# Minibinder interface with translation initiation factor IF-3

A strand phenylalanine, set among lysines and arginines, is the most distinctive residue of this site on translation initiation factor IF-3 from the Parcubacteria group. The binder is a three-helix miniprotein of 84 residues. All structures and effects described here are predicted by models, and none has been checked by experiment.

Target sequence: MHKRYRINEYIRITPIRVVDENGENLGVIETAEALKTARERGLDLIEISPTANPPVCKIMDFGKFKYEREKGDRERGRGKKKEPELKELRIGFTTGKGDLARTAEKAKEFLERGDKVRISMRLRGREKAHGSLAMEKFKEFLEYIPIVHRLESPPKRFPQGISTVIVKE

Starting binder: GGGELDDDDRELNRQMKESDEAEARELIARLEAGLDNIKSVTLEQFEELRAAAKKFIGNSKNKDAAAEVRDVLELYEMVFKAAQ

Here is the predicted structure of the unmutated complex.
Amino acid sequence: MHKRYRINEYIRITPIRVVDENGENLGVIETAEALKTARERGLDLIEISPTANPPVCKIMDFGKFKYEREKGDRERGRGKKKEPELKELRIGFTTGKGDLARTAEKAKEFLERGDKVRISMRLRGREKAHGSLAMEKFKEFLEYIPIVHRLESPPKRFPQGISTVIVKE
Amino acid sequence: GGGELDDDDRELNRQMKESDEAEARELIARLEAGLDNIKSVTLEQFEELRAAAKKFIGNSKNKDAAAEVRDVLELYEMVFKAAQ
Repeated sequence: MHKRYRINEYIRITPIRVVDENGENLGVIETAEALKTARERGLDLIEISPTANPPVCKIMDFGKFKYEREKGDRERGRGKKKEPELKELRIGFTTGKGDLARTAEKAKEFLERGDKVRISMRLRGREKAHGSLAMEKFKEFLEYIPIVHRLESPPKRFPQGISTVIVKE
Repeated sequence: GGGELDDDDRELNRQMKESDEAEARELIARLEAGLDNIKSVTLEQFEELRAAAKKFIGNSKNKDAAAEVRDVLELYEMVFKAAQ
């Protein structure tokens, strides 16, 4: 799904953080001032981060901004950028040894290709009460994967499971 | 993961997406704080935050959150370069 951007008069919040077309940080200013600056330069005011506090905006020609974003998306979507893909594999608390072995081999194959692998364990019903044991089983599975790898972050615990991302060493 | 998602699988997916949204907000706040004080940002601090943001972008299931972090990171990089 393409990200939608508010521009110009559709930006209702004030004040906002503004960076201009040359990388100059104009700081936190009133939206009316930013609009005036953009207009004087024949450019647009674009809200790139509405969730920031204050929101972060950029002064730039919107047509150019949109084209560059769409071009980058197409290149990543076709695999033309040399970025690892994120593969996902899931195990359960009671997953049998045969299925664990098959999943571990898939993880190895993805890692050998240079992809990142998200490993998740789903917890059901009573299993959610056994978080420490679930973490032990999760870590045992990670060590069972037959390729040297590292965690990009510690395993993250949720009410419904455990998740981490691994990469080839 | 087998071929079928049940309610527990769907709930785990939702929890991971919500967690990614919270992490994105934290990264954006850090990037914004750096913008506030860009001349005080050392090269080491710049590279550390840049690396953290890129890791989040590559590891997130939440494409909207990842795109927002990417947009702010690009701005942060531009401002840092201009301040050199």

Each mutant is made from, and compared with, the template, meaning the best design at that point. Replacements are always in the binder.

## Early helix 1 and the target's F158 patch

E11V+D64T makes the modelled interaction much weaker. In the template, binder E11 rests against target Q160, while D64 in helix 3 has no lasting partner. The mutant cannot be placed reliably on the target. Both new side chains are β-branched and may destabilize their helices, but their effects cannot be separated.

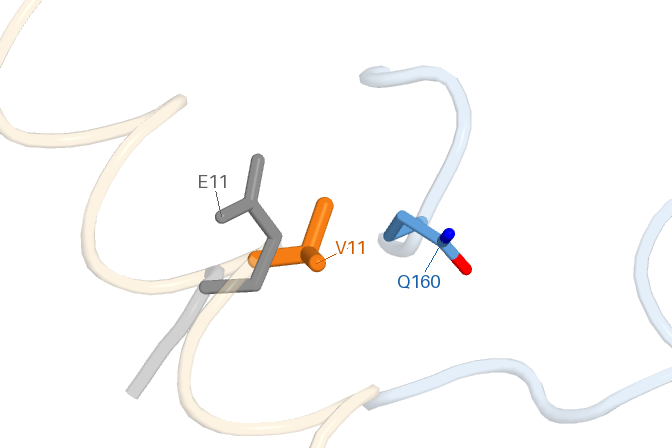
E11V beside target Q160, with the old side chain in gray, the new one in orange and the target in blue. Here and below, any dashes link polar atoms that lie close in one sampled model; the text goes by what most predictions agree on, which may be fewer bonds.

Q15A is predicted to be harmless, though no improvement, so the template stays. Binder Q15 lies against target F158, P159 and Q160 and hydrogen-bonds to the Q160 backbone. Alanine keeps only the F158 contact. New salt bridges from binder E11 and E23 to target K128 and K156, respectively, may compensate.

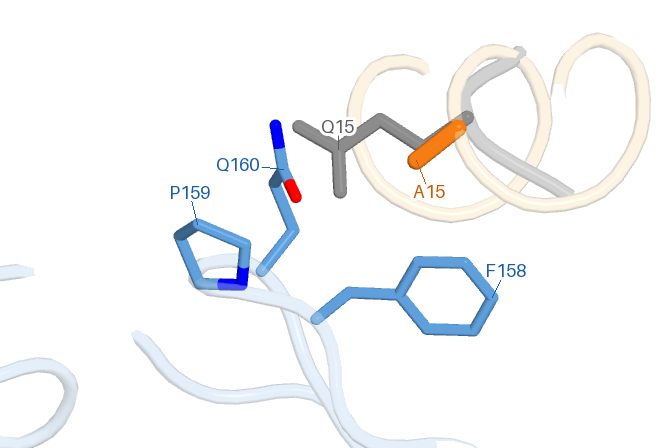
Q15A with target F158, P159 and Q160.

L12P is a predicted loss. Binder L12 nestles among target R90, R122, F158, Q160 and G161, and the mutant has no dependable binding geometry. Proline probably both removes this packing and distorts helix 1.

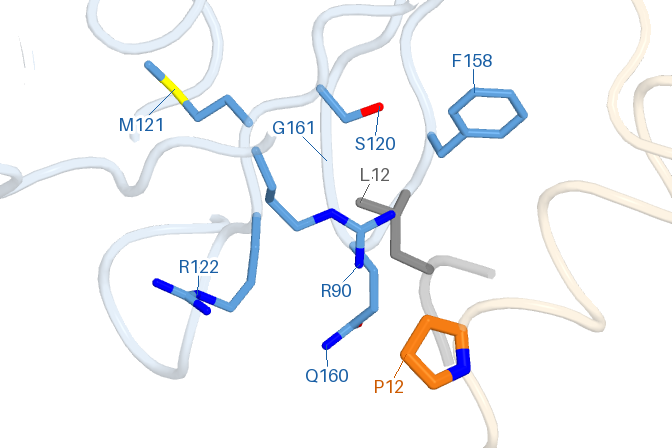
L12P laid onto the template's pose, near target R90, R122, F158 and Q160.

L12Q+A82L is computed to be strongly unfavorable, and no convincing complex emerges. Binder A82 only grazes target G23, whereas L12 is closely surrounded. A polar amide in place of that leucine is the likelier cause, although neither replacement is tested alone.

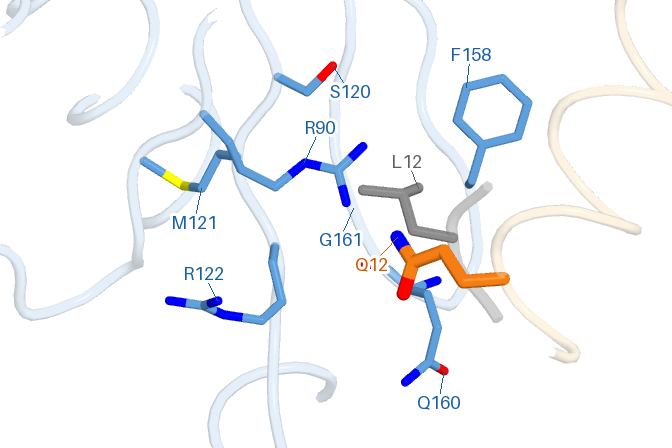
L12Q superimposed on the template's pose, with target R90, R122, F158 and G161.

## Late helix 1 and target R17

With Q15R+E32D, the modelled interaction gets weaker. Binder R15 still touches target F158 and P159 and hydrogen-bonds to Q160, but binder D8 loses its own bond to Q160. The shorter D32 keeps the salt bridge to target R17 while giving up V56 and the N53 backbone. Either change could account for the loss.

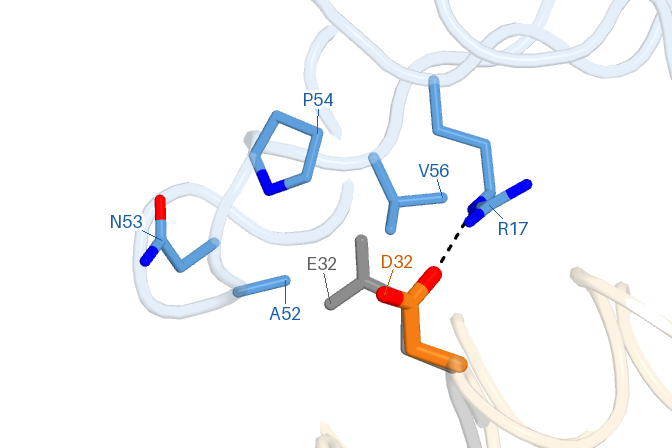
E32D with target R17, N53 and V56.

L35D brings a large predicted loss. Binder L35 leans on target R17, and its backbone hydrogen-bonds to target N25. The mutant's placement is uncertain. Despite the nearby arginine, this position seems to prefer a nonpolar side chain, perhaps because a carboxylate is costly to strip of water.

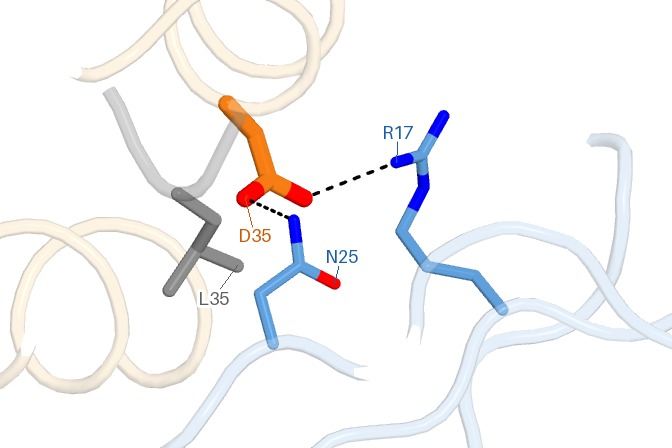
L35D next to target R17 and N25.

## Helix 3 and the neighboring end of helix 1

D64N leaves the modelled interaction essentially unchanged and is not carried forward. Neither side chain holds a steady contact with the target, so the charge here appears to matter little. Binder L35 loses its contact with target R17 at no evident cost.

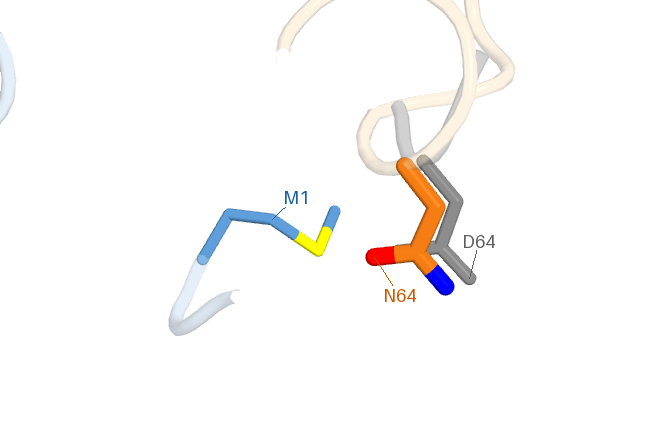
D64N and target M1.

D71W is predicted to be very harmful. Binder D71 forms salt bridges with target K3 and R69, hydrogen-bonds to Y5 and sits against Y5 and I48. The mutant yields no trustworthy pose. A bulky, neutral indole cannot make those charge pairs and probably crowds the site.

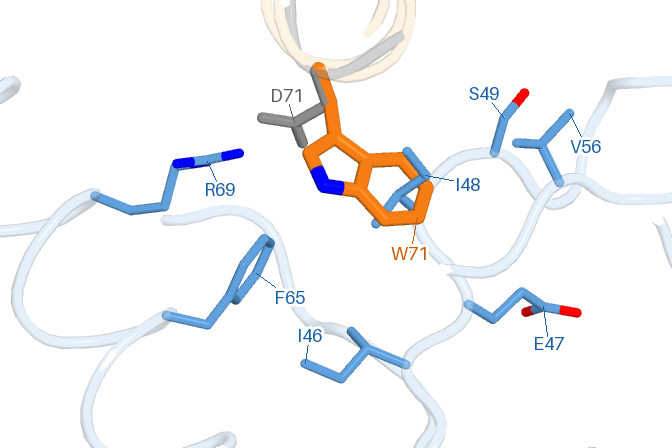
D71W laid onto the template's pose, among target I48, S49, F65 and R69.

L35I+R70F is a predicted gain and becomes the template. Binder I35 keeps the backbone hydrogen bond to target N25, and its side chain lies against N25 instead of R17. Binder R70 sits close to the like-charged target R76, whereas F70 rests on target R69. Binder M78 also reaches target K58. Relief of charge repulsion is a plausible reason, but the credit belongs to the pair.

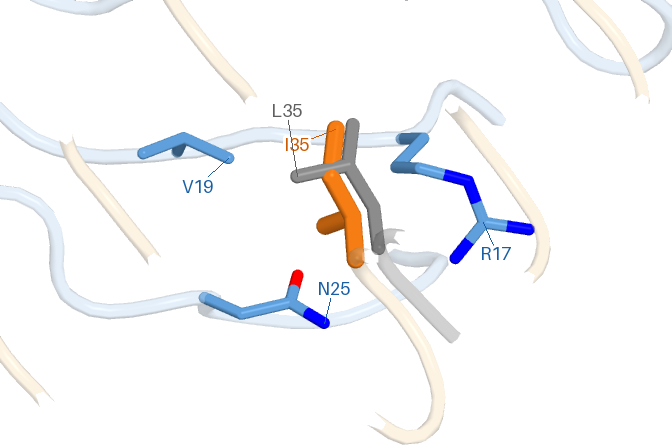
L35I with target R17, V19 and N25.

I28W is computed to be unfavorable. Binder I28 touches target A52, but tryptophan finds no stable contact, suggesting that it fits poorly against this loop. Elsewhere, binder M16 and D20 gain contacts with target R118, while binder N59 loses its backbone hydrogen bond to that residue.

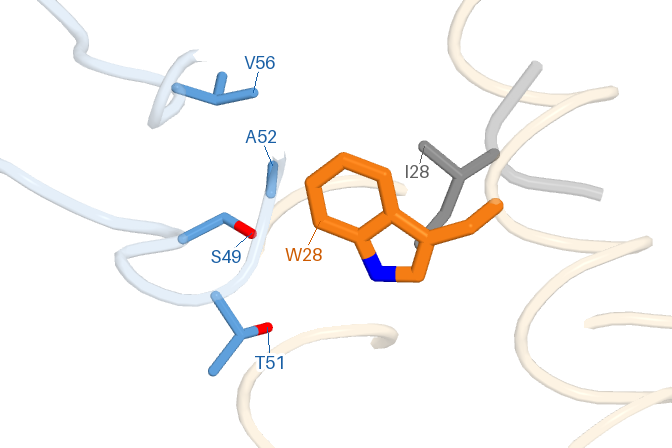
I28W near target S49, T51, A52 and V56.

D36M weakens the modelled interaction. Binder D36 forms a salt bridge with target R17, whereas methionine spreads over target R17, V18, V19, N25 and V56. The binder shifts, and its E32 also loses a salt bridge to R17. The added packing apparently does not repay the lost charge pairing.

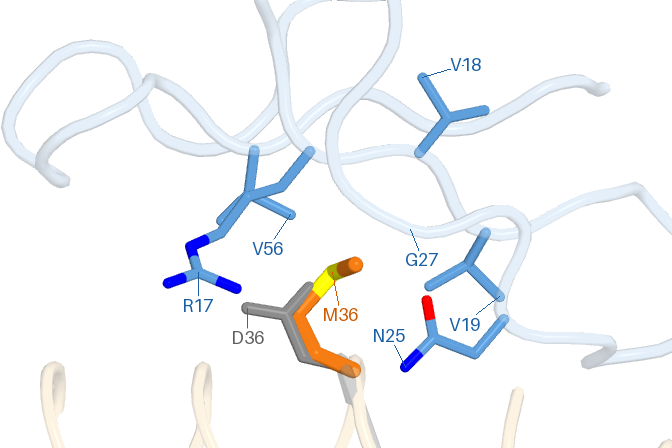
D36M with the old binder laid onto the new pose, showing target R17, V19, N25 and V56.

## The target's strands around F158 and R118

Q15L is computed to be highly unfavorable. Leucine keeps target F158 but loses P159 and Q160, while binder D8 loses polar bonds to target R124 and Q160, and binder D9 its backbone hydrogen bond to target R90. Alanine also keeps only F158 and is tolerated in the earlier template, so the contacts at position 15 do not explain the difference. The larger nonpolar side chain may displace the start of helix 1.

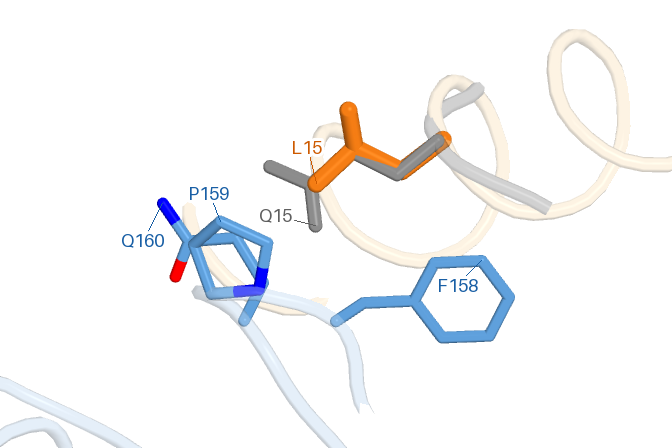
Q15L facing target F158, P159 and Q160.

For Q15F+N59W, the predicted loss is large. Besides replacing binder Q15, it removes the helix 2 asparagine that hydrogen-bonds to target K116 and E152 and touches V165. The model gives no reliable arrangement for this mutant. Either aromatic ring could be too bulky for the place of the amide it replaces.

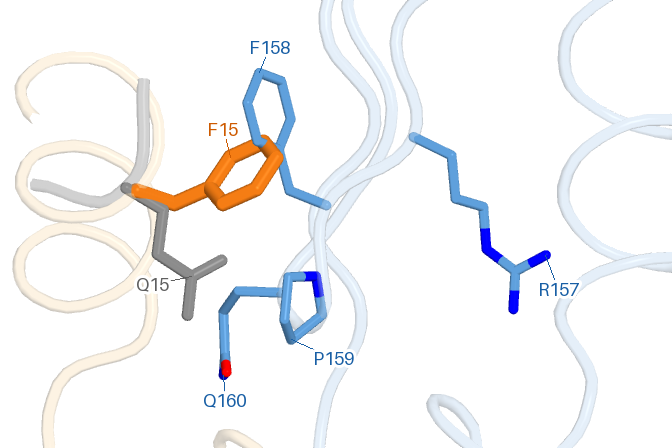
Q15F overlaid on the template's pose, beside target R157, F158, P159 and Q160.

N59H+D64L is predicted to be harmful. Binder H59 retains the contact with target V165 and the backbone hydrogen bond to R118, but not the bonds to K116 and E152. Binder L64 picks up target M1. The missing hydrogen bonds are a reasonable explanation, though the leucine may contribute.

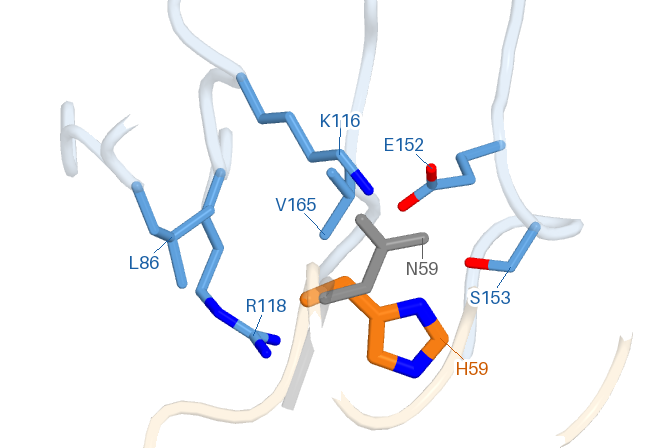
N59H with target K116, R118, E152 and V165.

## The target's N-terminal region

With A82H, the modelled interaction gets stronger, and this mutant becomes the template. Binder A82 touches only target G23. Histidine extends along target N22, G23 and E24 and hydrogen-bonds to the N22 backbone, which probably secures the end of helix 3. Farther away, binder M16 gains contacts with target R118 and S163.

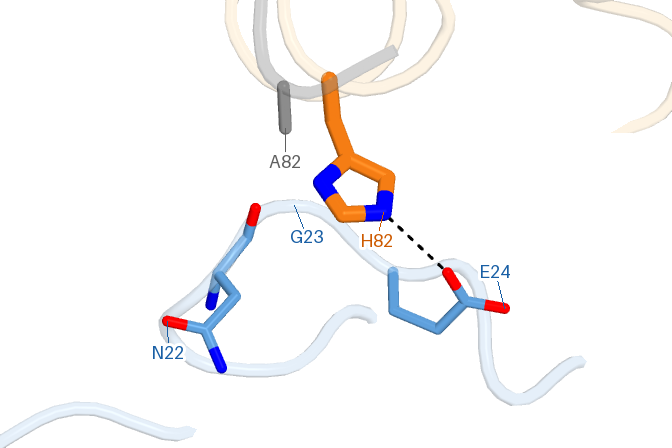
A82H at target N22, G23 and E24.

E32A is predicted to be helpful and is carried forward. In the current template, binder E32 only lies against target V56, with no salt bridge to R17. Alanine touches R17 instead, and binder D36 now also packs against that arginine. A small side chain may leave R17 more room to settle onto the helix.

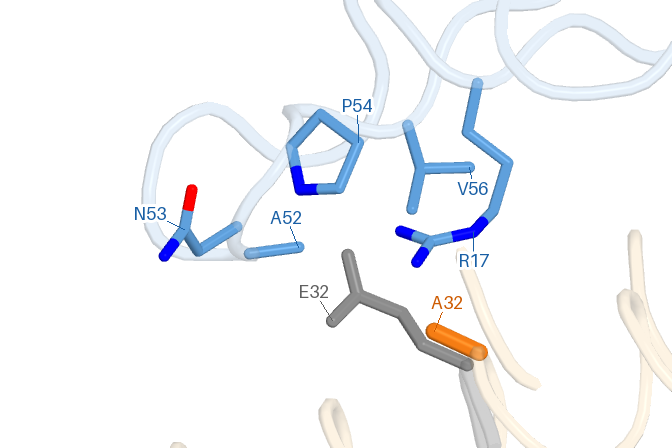
E32A with target R17, A52 and V56.

D36P+D71H greatly weakens the modelled interaction. Binder P36 still touches target R17 but cannot form the salt bridge. Binder H71 keeps target Y5 and I48 and adds F65, yet loses the salt bridges to K3 and R69. Lost charge pairing at either site could be responsible, as could a proline in helix 1.

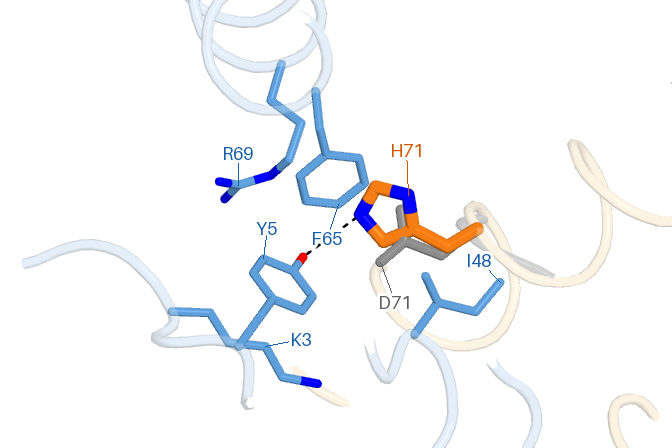
D71H among target K3, Y5, I48, F65 and R69.

R25K+A32E comes out as a predicted loss. Binder position 25 only brushes target T51 with either side chain. The restored E32 forms a salt bridge with target R17 and touches V56, but binder D36 stops packing against R17 and binder I28 leaves target A52. This agrees with a preference for alanine at 32, although R25K is not tested alone.

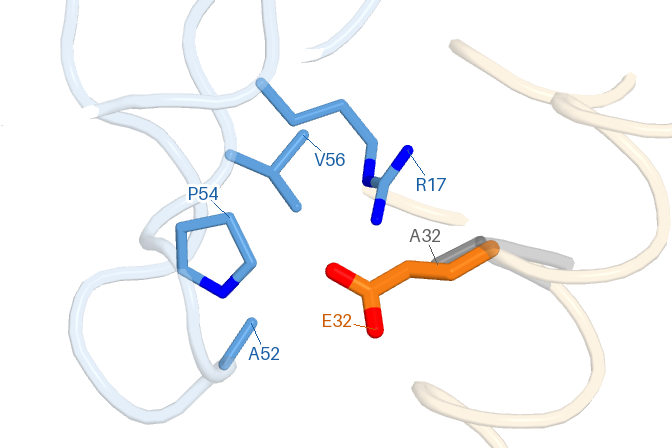
A32E with target R17, A52, P54 and V56.

## The whole interface

The best design is E32A+L35I+R70F+A82H, with a modelled interaction much stronger than that of the starting binder and a confidently predicted interface.

Final binder: GGGELDDDDRELNRQMKESDEAEARELIARLAAGIDNIKSVTLEQFEELRAAAKKFIGNSKNKDAAAEVFDVLELYEMVFKHAQ

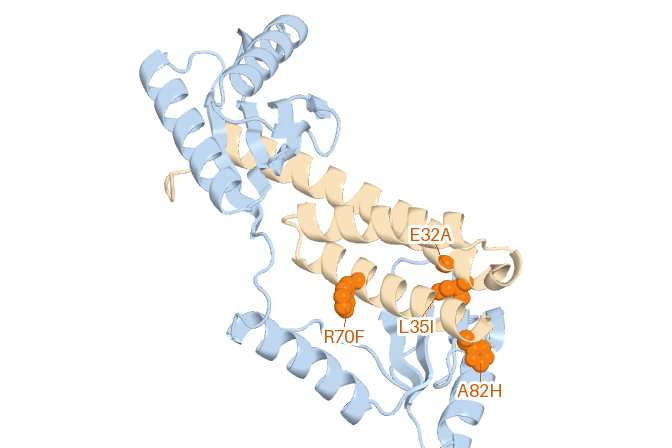
The final complex, with the target in pale blue, the binder in pale orange and side chains that differ from the start as orange spheres.

Around target F158, the predictions favor leucine at binder position 12, with M16 alongside and acidic D6, D8 and D9 facing the target's R90, R122 and R124. Binder position 15 accepts glutamine or alanine, while leucine fares badly. In helix 2, a small amide at 59 appears to suit target K116 and E152, though the evidence comes only from double mutants.

Near target R17, the favored binder residues are alanine at 32 and aspartate at 36, with aliphatic side chains at 28 and 35. On helix 3, the predictions favor aspartate at 71 to pair with target K3 and R69, and histidine at 82 to reach the backbone of target N22. Phenylalanine at binder position 70 is supported only together with I35.

The predictions argue against proline in helix 1, tryptophan at 28 or 71, an acid at 35, and trading the salt bridges of binder D36 or D71 for extra packing.